# Fitting Two Helices to an Aromatic and Charged Surface

How does a small helical protein hold on to a surface that is greasy in one place and charged in the next? The target here is a discoidin domain-containing protein from Bacteroidales, and the site offers both kinds of chemistry. Its aromatic side chains favor nonpolar, well-fitted partners. Close by sit positive and negative side chains, which favor partners of opposite charge, and glycine-rich loops, which offer mostly backbone. A binder has to satisfy all three at once.

The binder is a 63-residue minibinder that meets the target with two helices. Everything below is computed: a model predicts the structures, and its judgement of the interface, not a laboratory assay, decides each outcome. Whether any of these designs really binds is unknown.

Target sequence: MNKQYQYNGVTTLTDGLKGNGNYKTGRWIAFYRNDMDVTIDLQQPTEISSVAFTTCVEKGDWVFDARGFTVEVSDDGNNFTEVASEEYPAMKESDRNGLYEHKLTFTLVQARYVRVLVPSEKSIPQWHGGRGNSGFLFVDEVTIE

Starting binder sequence: NNLEEAFAEFLEKIYQKEKKEFEKIAKKYIKDEKLFNEAMGDFMEGMFELMAEATKKFEKLLQ

The two are predicted to dock like this:
């Protein structure tokens, strides 16, 4: 299971390996002022029940965790059905920097295409010096099982 | 892995130095908080792009 995505402002190289915990090593895909919205072609109908990804957070660099996570599936790449969705609260000042794991599980479904939607932080919390501005979202390899 | 980590730490040091210098310049000329933060965001985005490209070239060299 592999994916690579280039974001509009930051290009990283990923080859199906998880990042090293340093978001500047070229293993991360970054999003700024936009969201991750990616569709993965599994190449054939596949039974799946989970999707996971990792973010890194470095609040001093305006790098914040995701604000949500939605998984949609399709047989034909055109008609998608939502199978799981979650919203995440804005980060608190007490939340640590480092890696955050996100996983959605759902009833086993057969699909060829998997759409993964991960909103970025659009309004950095008031406790932060960058308050009101967008945060960066750094995402490691998406895992589908 | 150790060499890749050393390169990333090197880039991090450069980034932090350049960010500090840019912030000093921006504070001197931009008094509006909103515009200052937009400039910082744009600067950080540009630096992340440059560091990603440098990392990509470094990893290609190691192949």
């Amino acid at each position: 299971m592999n994916k690579q995505y280039q974001y509009n402002g930051v290009t990283t190289l990923t080859d199906g390996l998880k990042g090293n915990g340093n978001y500047k090593t070229g293993r991360w895909i970054a999003f700024y002022r936009n969201d991750m919205d990616v569709t993965i072609d599994l190449q054939q109908p596949t039974e799946i029940s989970s999707v996971a990804f990792t973010t890194c957070v470095e609040k001093g660099d305006w790098v914040f965790d995701a604000r949500g996570f939605t998984v949609e599936v399709s047989d034909d790449g055109n008609n998608f059905t939502e199978v799981a969705s979650e919203e995440y609260p804005a980060m608190k000042e007490s939340d640590r920097n480092g890696l955050y794991e996100h996983k959605l599980t759902f009833t086993l479904v057969q699909a060829r295409y998997v759409r993964v939607l991960v909103p970025s932080e659009k309004s950095i919390p008031q406790w932060h010096g960058g308050r009101g501005n967008s945060g960066f979202l750094f995402v490691d390899e998406v895992t589908i099982e | 892995n150790n060499l890749e980590e050393a390169f990333a730490e090197f880039l991090e040091k450069i980034y932090q130095k350049e960010k500090k210098e840019f912030e000093k310049i921006a504070k001197k000329y931009i008094k509006d908080e909103k515009l200052f933060n937009e400039a910082m965001g744009d600067f950080m985005e540009g630096m992340f792009e440059l560091m990603a490209e440098a990392t990509k070239k470094f990893e290609k060299l190691l192949q």

In the starting model, the binder's helix 1 places Tyr15 and Lys19 at the target's Asp61, with Glu12 near the target's Lys24. Helix 2 carries more of the contact. Its Met40, Met44 and Phe48 lie along a nonpolar strip that includes the target's Trp62, Val63, Phe136 and Phe138. Its Glu33 and Asp42 form salt bridges with the target's Arg131 and Arg33. Further along, Met51 and Thr55 reach the target's Lys24 and Thr25.

Each variant below changes two binder residues in the running best, which at first is the starting design. Try to guess each outcome before reading on.

## The middle of helix 2

What happens if Gly41 to Leu and Met44 to Ile are made together, adding bulk at one position and a branched side chain at the other?

Prediction: the variant ranks far lower, and the running best is kept. Gly41 sits lightly against the target's Tyr32, Trp62 and Phe136, while Met44 contacts Asp61, Trp62 and Phe136. With both mutations, the model no longer settles on a reliable placement. Leu41 may be too large for a spot that glycine fills, but the pair doesn't show which mutation matters more.

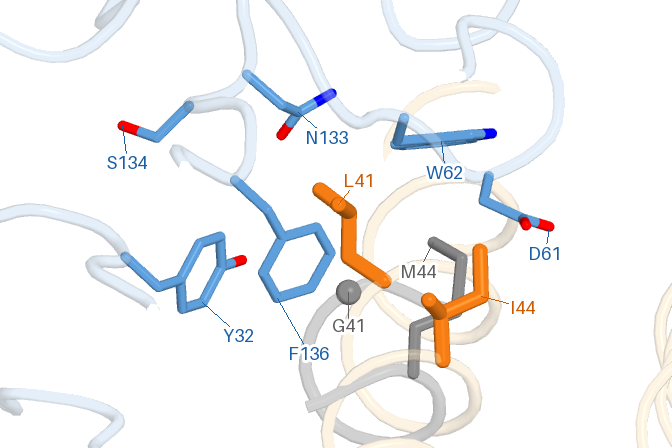
Close-up of Gly41 to Leu and Met44 to Ile, with the old side chains gray, the new ones orange and target residues including Tyr32, Trp62 and Phe136 blue. The close-ups each come from a single predicted structure, whose polar contacts are dashed; a bond that most other predictions lack is treated as absent in the text.

Does Met44 to Ile fare differently when its partner is Thr55 to His, farther along the helix?

Prediction: this variant is expected to bind more weakly, a plain drop rather than a large one, and it is set aside. Thr55 starts with a side-chain hydrogen bond to the backbone of the target's Lys24 and also touches Thr25 and Gly26. Again no trustworthy pose emerges, so the fate of these contacts is unknown. One possible reason is that isoleucine, shorter and branched, replaces methionine's longer reach poorly, though His55 could equally be responsible.

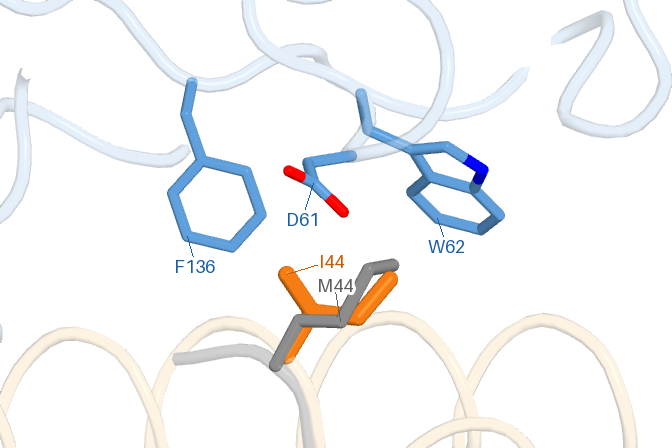
Close-up of Met44 to Ile, laid onto the earlier design's pose, with the target's Asp61, Trp62 and Phe136.

Can the binder give up acidic side chains near the target's arginines, through Glu33 to Ala and Glu38 to Leu?

Prediction: binding is reduced by a large margin, and both glutamates stay. Glu33 forms a salt bridge with the target's Arg131, whereas Glu38 only grazes Arg33 and Asn133. The variant has no dependable pose. Alanine carries no charge to pair with Arg131, which probably contributes, but the two mutations are not separated here.

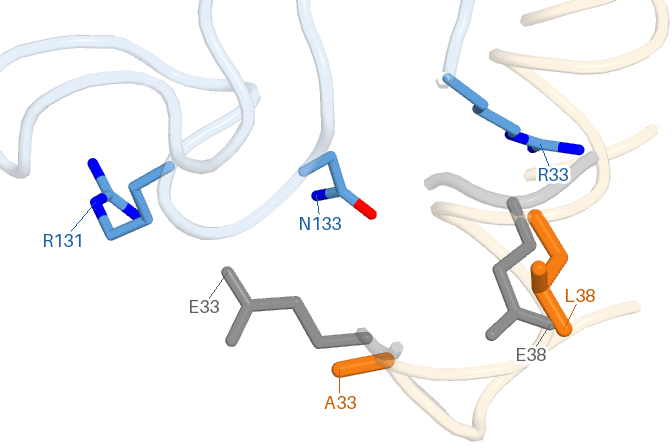
Close-up of Glu33 to Ala and Glu38 to Leu, laid onto the earlier design's pose, with the target's Arg33, Arg131 and Asn133.

How much depends on the ring at position 48? Here Phe48 to Ala is paired with Glu53 to Gln.

Prediction: the variant is much less likely to bind, by the model, and the running best does not change. Phe48 touches the target's Tyr23, Lys24, Val63, Phe136 and Phe138, while Glu53 has no steady target contact. The model cannot place the variant with confidence. The loss of a large nonpolar side chain is a likely reason, since alanine can cover little of that surface.

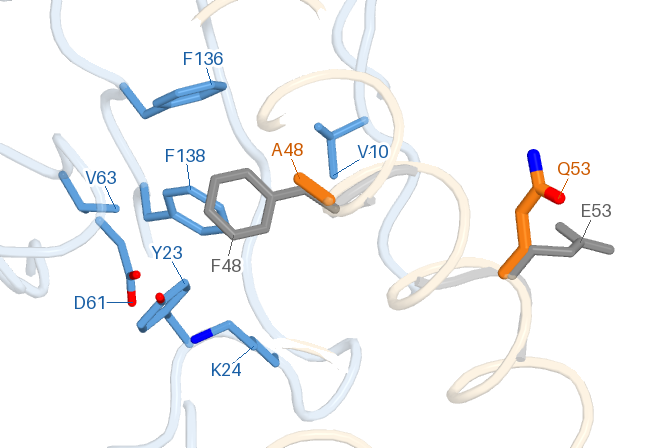
Close-up of Phe48 to Ala and Glu53 to Gln, laid onto the earlier design's pose, with target residues including Tyr23, Val63, Phe136 and Phe138.

## Where helix 1 meets Asp61

Lysine and arginine are both positive. Is Lys19 to Arg therefore a safe swap, when made together with Gly41 to Met?

Prediction: the pair ranks far lower, and neither mutation is carried forward. Lys19 forms a salt bridge with the target's Asp61, and its side chain also hydrogen-bonds to the backbone of Gly60. Position 41 again receives a much larger side chain, and again the pose is unreliable. Arg19 keeps the positive charge, so charge alone does not explain the result; added bulk at position 41 may be part of it.

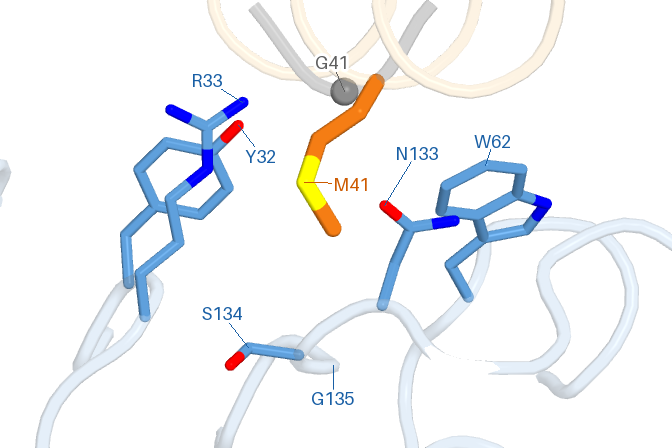
Close-up of Gly41 to Met, with target residues including Tyr32, Arg33, Trp62 and Asn133.

What if position 48 becomes long and positive, with Phe48 to Lys alongside Glu38 to Gly?

Prediction: a large loss of predicted binding, so Phe48 and Glu38 remain. Phe48 faces the target's Val63, Phe136 and Phe138, but it also lies near Lys24. No firm placement is found for the variant. A lysine here probably suits neither the nonpolar neighbors nor the target's own positive charge, although Gly38 is a second change that may matter.

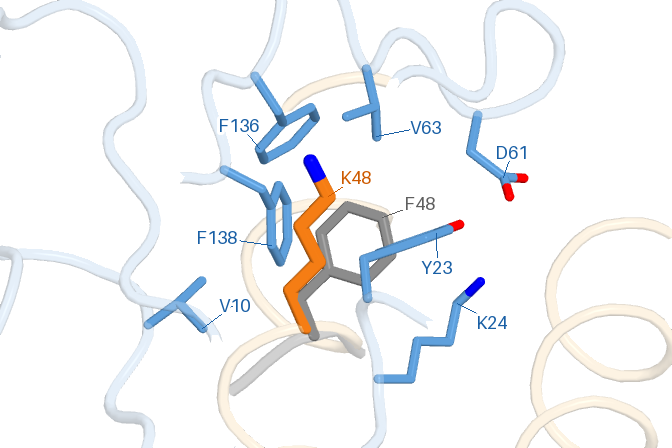
Close-up of Phe48 to Lys, laid onto the earlier design's pose, with target residues including Lys24, Val63, Phe136 and Phe138.

Two polar contacts are tested at once by Tyr15 to Met and Asp42 to Asn. Can the interface spare them?

Prediction: the variant is modelled as a much weaker binder, and the running best stands. Tyr15 touches the target's Lys24 and Asp61 and hydrogen-bonds to Asp61; Asp42 forms a salt bridge with Arg33. Neither replacement can be followed, because the predicted pose is not dependable. Asparagine is close to aspartate in size but lacks its charge, so a lost ion pair with Arg33 is a reasonable, unproven reason.

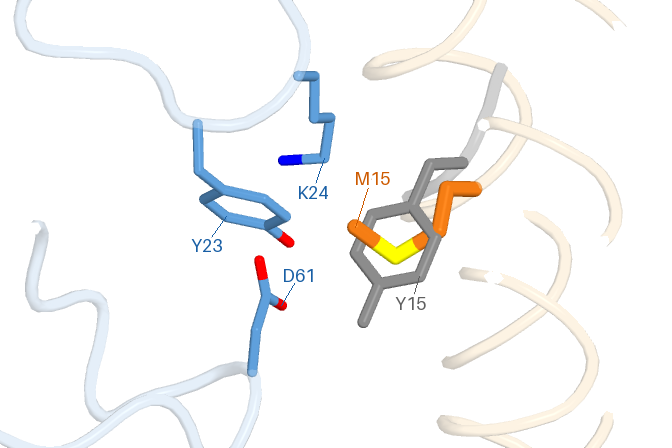
Close-up of Tyr15 to Met, with the target's Tyr23, Lys24 and Asp61.

## The side facing Tyr32

Glu45 lies against the target's Tyr32 and Phe136, and Glu49 has no steady contact. What do Glu45 to Asn and Glu49 to Phe do together?

Prediction: this variant is predicted to bind far more tightly, and it becomes the running best, so Asn45 and Phe49 are carried forward. Asn45 keeps the contacts with Tyr32 and Phe136, while Phe49 gains a light touch on the target's Tyr5. Elsewhere, the side chain of the binder's Asn37 now hydrogen-bonds to the backbone of Gly129 and Arg131 and rests against Gly130, though Glu12 loses Lys24. Replacing two negative side chains with a neutral and an aromatic one may suit this aromatic side better, but the pair leaves the credit shared.

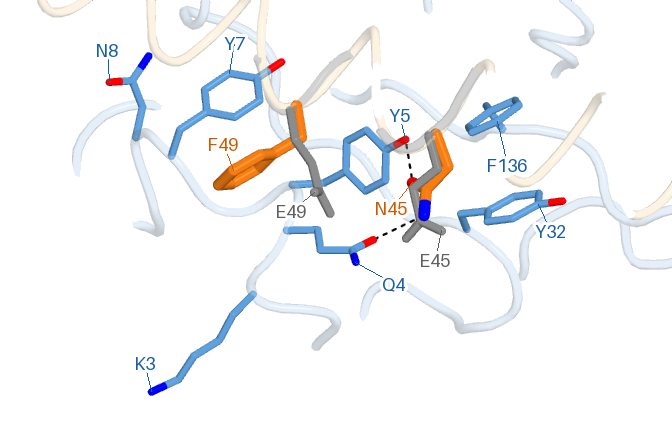
Close-up of Glu45 to Asn and Glu49 to Phe, with target residues including Tyr5, Tyr7, Tyr32 and Phe136.

With Asn45 in place, does a charge reversal, Asp42 to Lys, work when Asn45 to Asp is made beside it?

Prediction: binding drops sharply in the model, and Asp42 and Asn45 are retained. Asp42 pairs with the target's Arg33, while Asn45 touches Tyr32 and Phe136. The variant yields no reliable pose. Lys42 would put a positive charge where the running best has a negative one facing an arginine, so repulsion is a likely contributor; the share due to Asp45 is unknown.

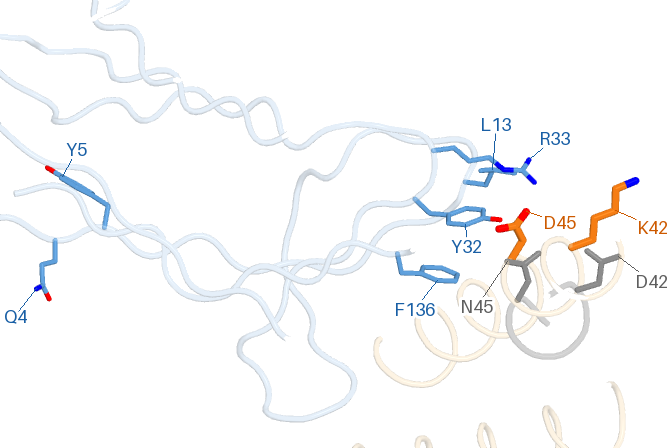
Close-up of Asp42 to Lys and Asn45 to Asp, with target residues including Tyr32, Arg33 and Phe136.

Suppose position 45 returns to its starting residue while position 49 turns positive: Asn45 to Glu with Phe49 to Lys. Is the recent gain kept?

Prediction: the variant ranks plainly lower, and Asn45 and Phe49 stay. Glu45 still lies against the target's Tyr32 and Phe136. Lys49 leaves Tyr5 and only brushes Gly9, Val10 and Leu13. Lysine lacks phenylalanine's aromatic ring, which may matter near tyrosines, but the reversal at position 45 prevents a clean reading.

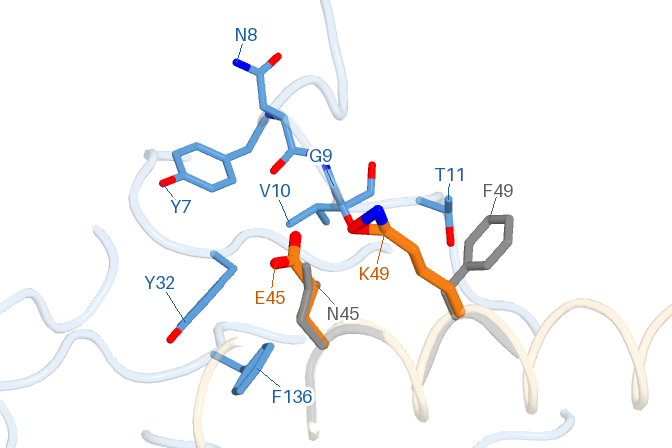
Close-up of Asn45 to Glu and Phe49 to Lys, with the old binder laid onto the new pose and target residues including Tyr7, Val10, Tyr32 and Phe136.

## Polar anchors on both helices

Asparagine is polar but uncharged. Can it serve at both ends of the interface, through Lys19 to Asn and Thr55 to Asn?

Prediction: the variant is far less likely to bind, by the model, and is not adopted. Lys19's salt bridge with the target's Asp61 and its hydrogen bond to the backbone of Gly60 disappear, leaving Asn19 with a glancing touch on Asp61. Asn55 loses Thr55's contact with Thr25. The whole pose also shifts: the binder's Asn37 gives up its hydrogen bond to the Gly129 backbone and touches Asn133. Asn19's lack of positive charge probably contributes, though Asn55 changes too.

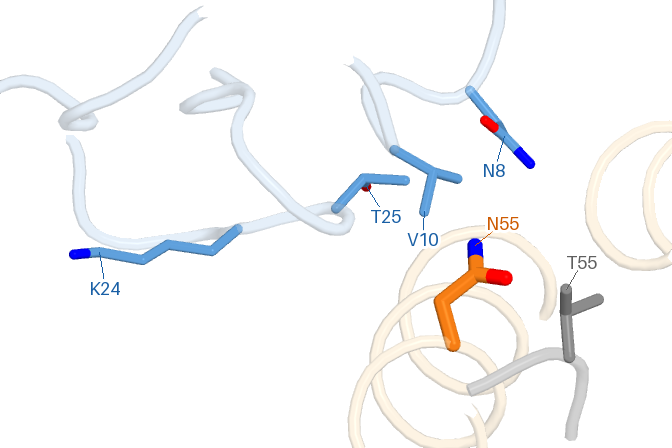
Close-up of Thr55 to Asn, with the target's Asn8, Val10, Lys24 and Thr25.

Is a nonpolar side chain of another shape enough at position 48? Consider Phe48 to Leu with Asp42 to Thr.

Prediction: a large fall in rank, with the running best unchanged. Leu48 still touches the target's Lys24, Phe136 and Phe138, and exchanges Tyr23 for Tyr5. Thr42, however, has no steady target contact, so the salt bridge with Arg33 is gone. The binder's Tyr15 also loses its hydrogen bond to Asp61, while Asn37 gains a hydrogen bond from its backbone to Asn133. The missing charge at position 42 is one plausible cause, and the smaller, nonaromatic Leu48 may be another.

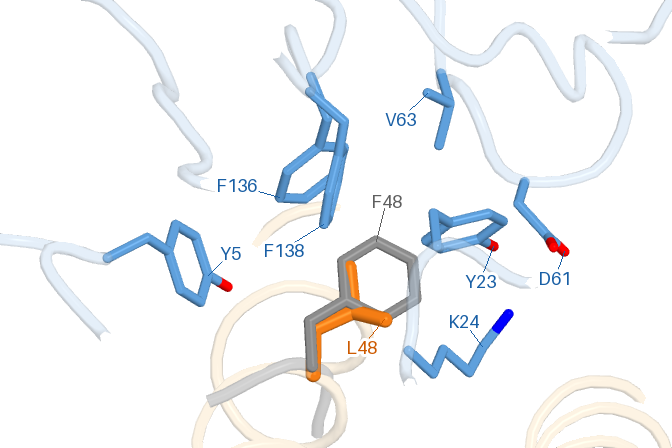
Close-up of Phe48 to Leu, with target residues including Tyr5, Tyr23, Phe136 and Phe138.

The site is rich in aromatics. Would more of them help, as Lys19 to Tyr and Asp42 to Phe?

Prediction: the model expects much weaker binding, and both original residues are kept. Each mutation replaces a charged side chain that pairs with an opposite charge on the target: Lys19 with Asp61, and Asp42 with Arg33. No confident placement remains to show what the new rings do. The loss of two opposite-charge pairings is the simplest inference.

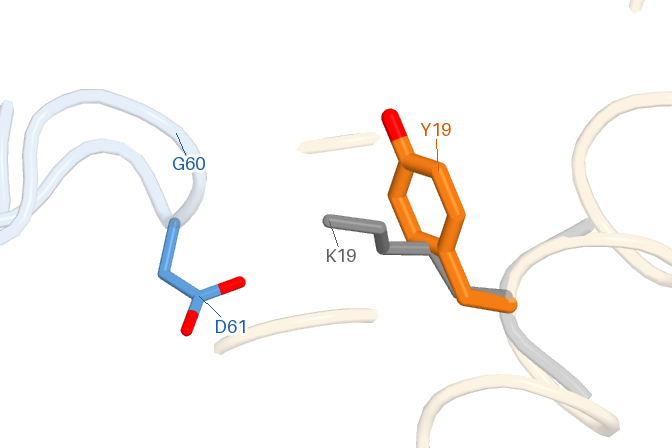
Close-up of Lys19 to Tyr, laid onto the earlier design's pose, with the target's Gly60 and Asp61.

How small a change can position 41 take? Gly41 to Ala adds very little, and here it comes with Asn45 to Ser.

Prediction: the variant still ranks far lower, so Gly41 and Asn45 remain. Ala41 now contacts the target's Trp62, and Ser45 keeps Phe136 but loses Tyr32. The pose moves, and the binder's Asn37 loses its hydrogen bonds to the Gly129 and Arg131 backbone as well as its contact with Gly130. Even a small addition at position 41 may disturb the fit, but the shorter Ser45 could also be involved.

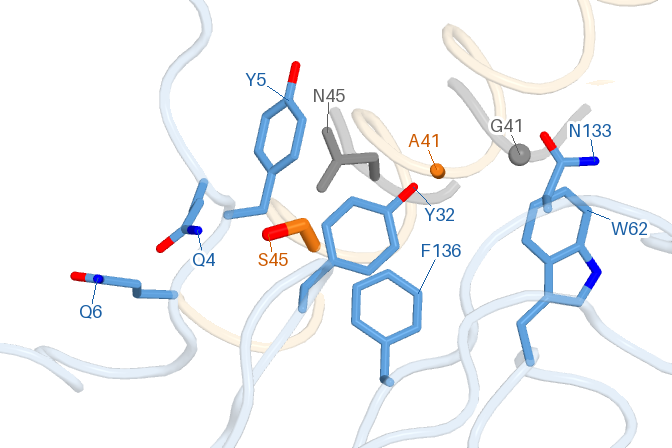
Close-up of Gly41 to Ala and Asn45 to Ser, with target residues including Tyr32, Trp62, Asn133 and Phe136.

## The edges of the contact

What do two branched nonpolar residues do at the margins, as Ala8 to Ile and Glu38 to Val?

Prediction: predicted binding is essentially unchanged, so the variant does not replace the running best. Ala8 only grazes the target's Asn22, whereas Ile8 makes fuller contact with Thr25. Val38 keeps the same faint contacts with Arg33 and Asn133 that Glu38 has. The added contact at position 8 brings no visible benefit, and the contacts do not say why.

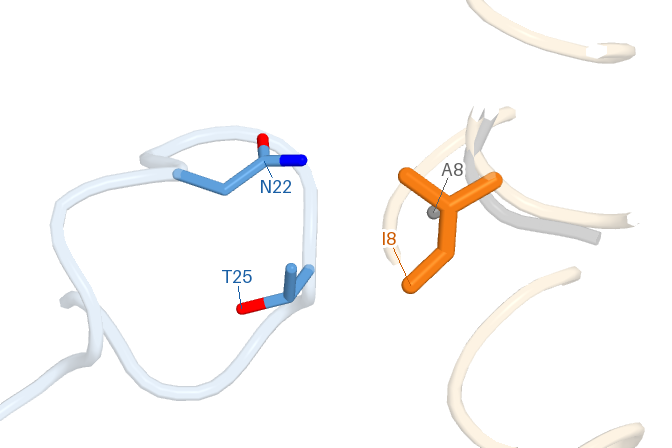
Close-up of Ala8 to Ile, with the target's Asn22 and Thr25.

Nearer the end of helix 2, can Met51 to Asn be offset by an aromatic, Glu59 to Phe?

Prediction: the variant is modelled as binding far more weakly, and Met51 and Glu59 stay. Met51 lies against the target's Lys24, a contact Asn51 does not keep. Glu59's light touch on Thr25 also vanishes, and Phe59 finds no steady partner. The shorter, more polar Asn51 probably accounts for part of the loss, but the contribution of Phe59 is not isolated.

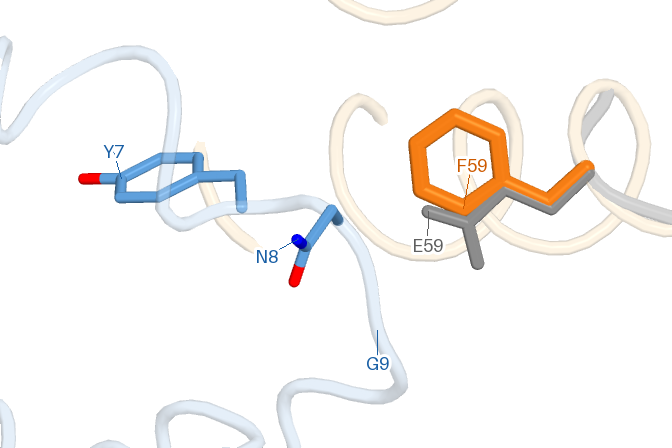
Close-up of Glu59 to Phe, with the old binder laid onto the new pose and the target's Tyr7, Asn8 and Gly9.

## Position 48 and residues away from the target

Leucine returns at position 48, this time with Asp42 intact: Phe48 to Leu plus Asn45 to Glu. Does that rescue it?

Prediction: no, the variant again ranks far lower and is dropped. Leu48 keeps the target's Tyr23, Phe136 and Phe138 but loses Lys24, while Glu45 still touches Tyr32 and Phe136. Farther off, the binder's Tyr15 loses its hydrogen bond to Asp61, and Asn37 loses Gly130 and its hydrogen bond to the Gly129 backbone. Leucine is smaller than phenylalanine and has no ring, which may weaken the fit, though the change at position 45 clouds the picture.

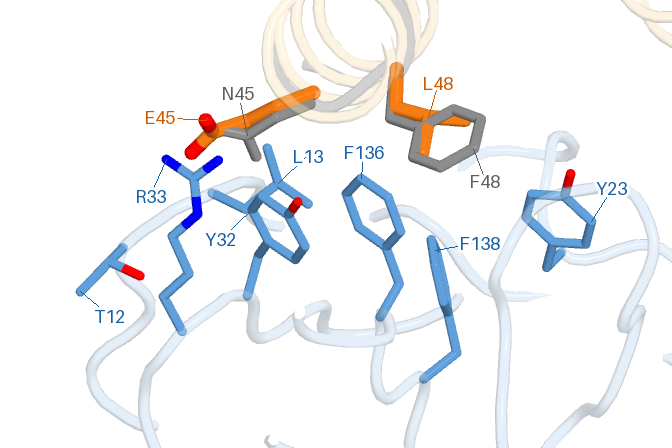
Close-up of Asn45 to Glu and Phe48 to Leu, with target residues including Tyr23, Tyr32, Phe136 and Phe138.

Can residues that never touch the target matter? The pair is Ile25 to Leu on helix 1 and Leu35 to Glu on helix 2.

Prediction: the variant ranks plainly higher and becomes the running best, carrying Leu25 and Glu35 forward along with Asn45 and Phe49. Neither position has a steady target contact before or after. The interface contacts therefore do not explain the improvement, and the pair does not reveal which mutation brings it.

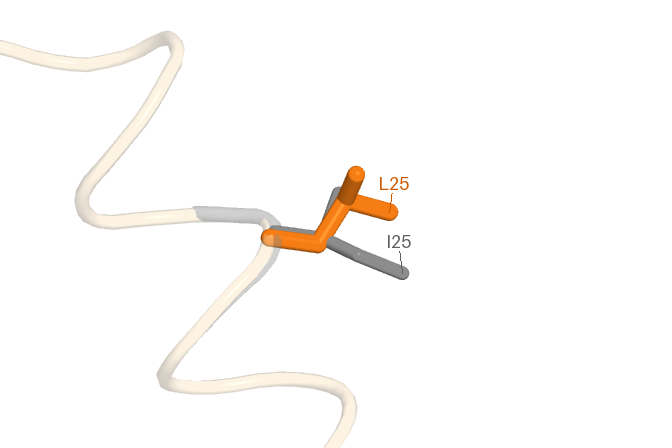
Close-up of Ile25 to Leu, with the old binder laid onto the new pose and no target residue close enough to be drawn.

If a ring suits position 48, is a bigger one better? Phe48 to Trp is tried with Glu38 to Asn.

Prediction: binding is reduced by a wide margin in the model, and Phe48 and Glu38 are kept. Trp48 still contacts the target's Tyr7, Phe136 and Phe138 but loses Val63. Asn38 even gains a hydrogen bond to Arg33. Meanwhile the binder's Tyr15 loses its hydrogen bond to Asp61, and Met44 its contact with the same residue. Tryptophan is aromatic but larger than phenylalanine, so size may be the difficulty.

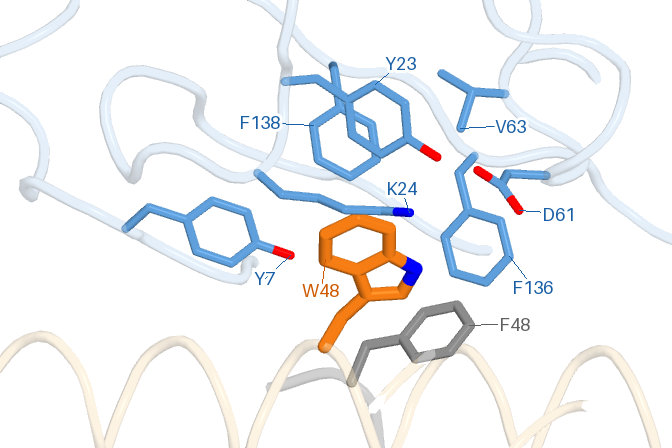
Close-up of Phe48 to Trp, with target residues including Tyr7, Val63, Phe136 and Phe138.

## What this target wants from a binder

The final running best is the starting design with four mutations: Ile25 to Leu, Leu35 to Glu, Glu45 to Asn and Glu49 to Phe. It is predicted to bind far more tightly than the start.

Final binder sequence: NNLEEAFAEFLEKIYQKEKKEFEKLAKKYIKDEKEFNEAMGDFMNGMFFLMAEATKKFEKLLQ

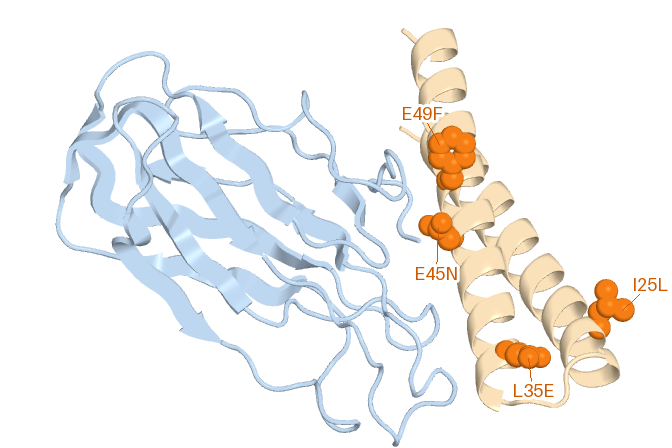
The whole final complex, with the target pale blue, the binder pale orange and the side chains that differ from the start shown as orange spheres.

The predictions favor a nonpolar strip on helix 2 facing the target's Trp62, Val63, Phe136 and Phe138. Position 48 appears to want phenylalanine: alanine, lysine, leucine and tryptophan all coincide with large losses, so being nonpolar or aromatic is not sufficient. Position 44 favors methionine over isoleucine, and position 51 favors methionine over the one asparagine tried. Position 41 favors glycine, since alanine, leucine and methionine all accompany large drops. Every one of these tests includes a second mutation, so each lesson is a tendency rather than a proof.

Around that strip, charge should be matched. Position 42 favors aspartate opposite the target's Arg33; asparagine, lysine, threonine and phenylalanine all fare far worse in their pairs. Position 19 favors lysine at Asp61 and Gly60, and even arginine does poorly in its pair. Tyr15 at Asp61 and Glu33 at Arg131 are worth keeping, on thinner evidence. Position 38 seems more forgiving, because valine there, paired with Ile8, leaves predicted binding unchanged.

Near Tyr7 and Tyr32, asparagine at position 45 and phenylalanine at position 49 are favored as a pair, and their separate shares stay unresolved. In the final model Asn45 hydrogen-bonds to Tyr7, and Phe49 touches it too. Asn37, never mutated here, reaches the backbone of Gly129 and Arg131 and deserves protection.

What the predictions advise against is added bulk at position 41, lost or reversed charge at position 42, and any resizing of Phe48. The benefit from positions 25 and 35 is a reminder that residues beyond the interface can matter for reasons the contacts do not show.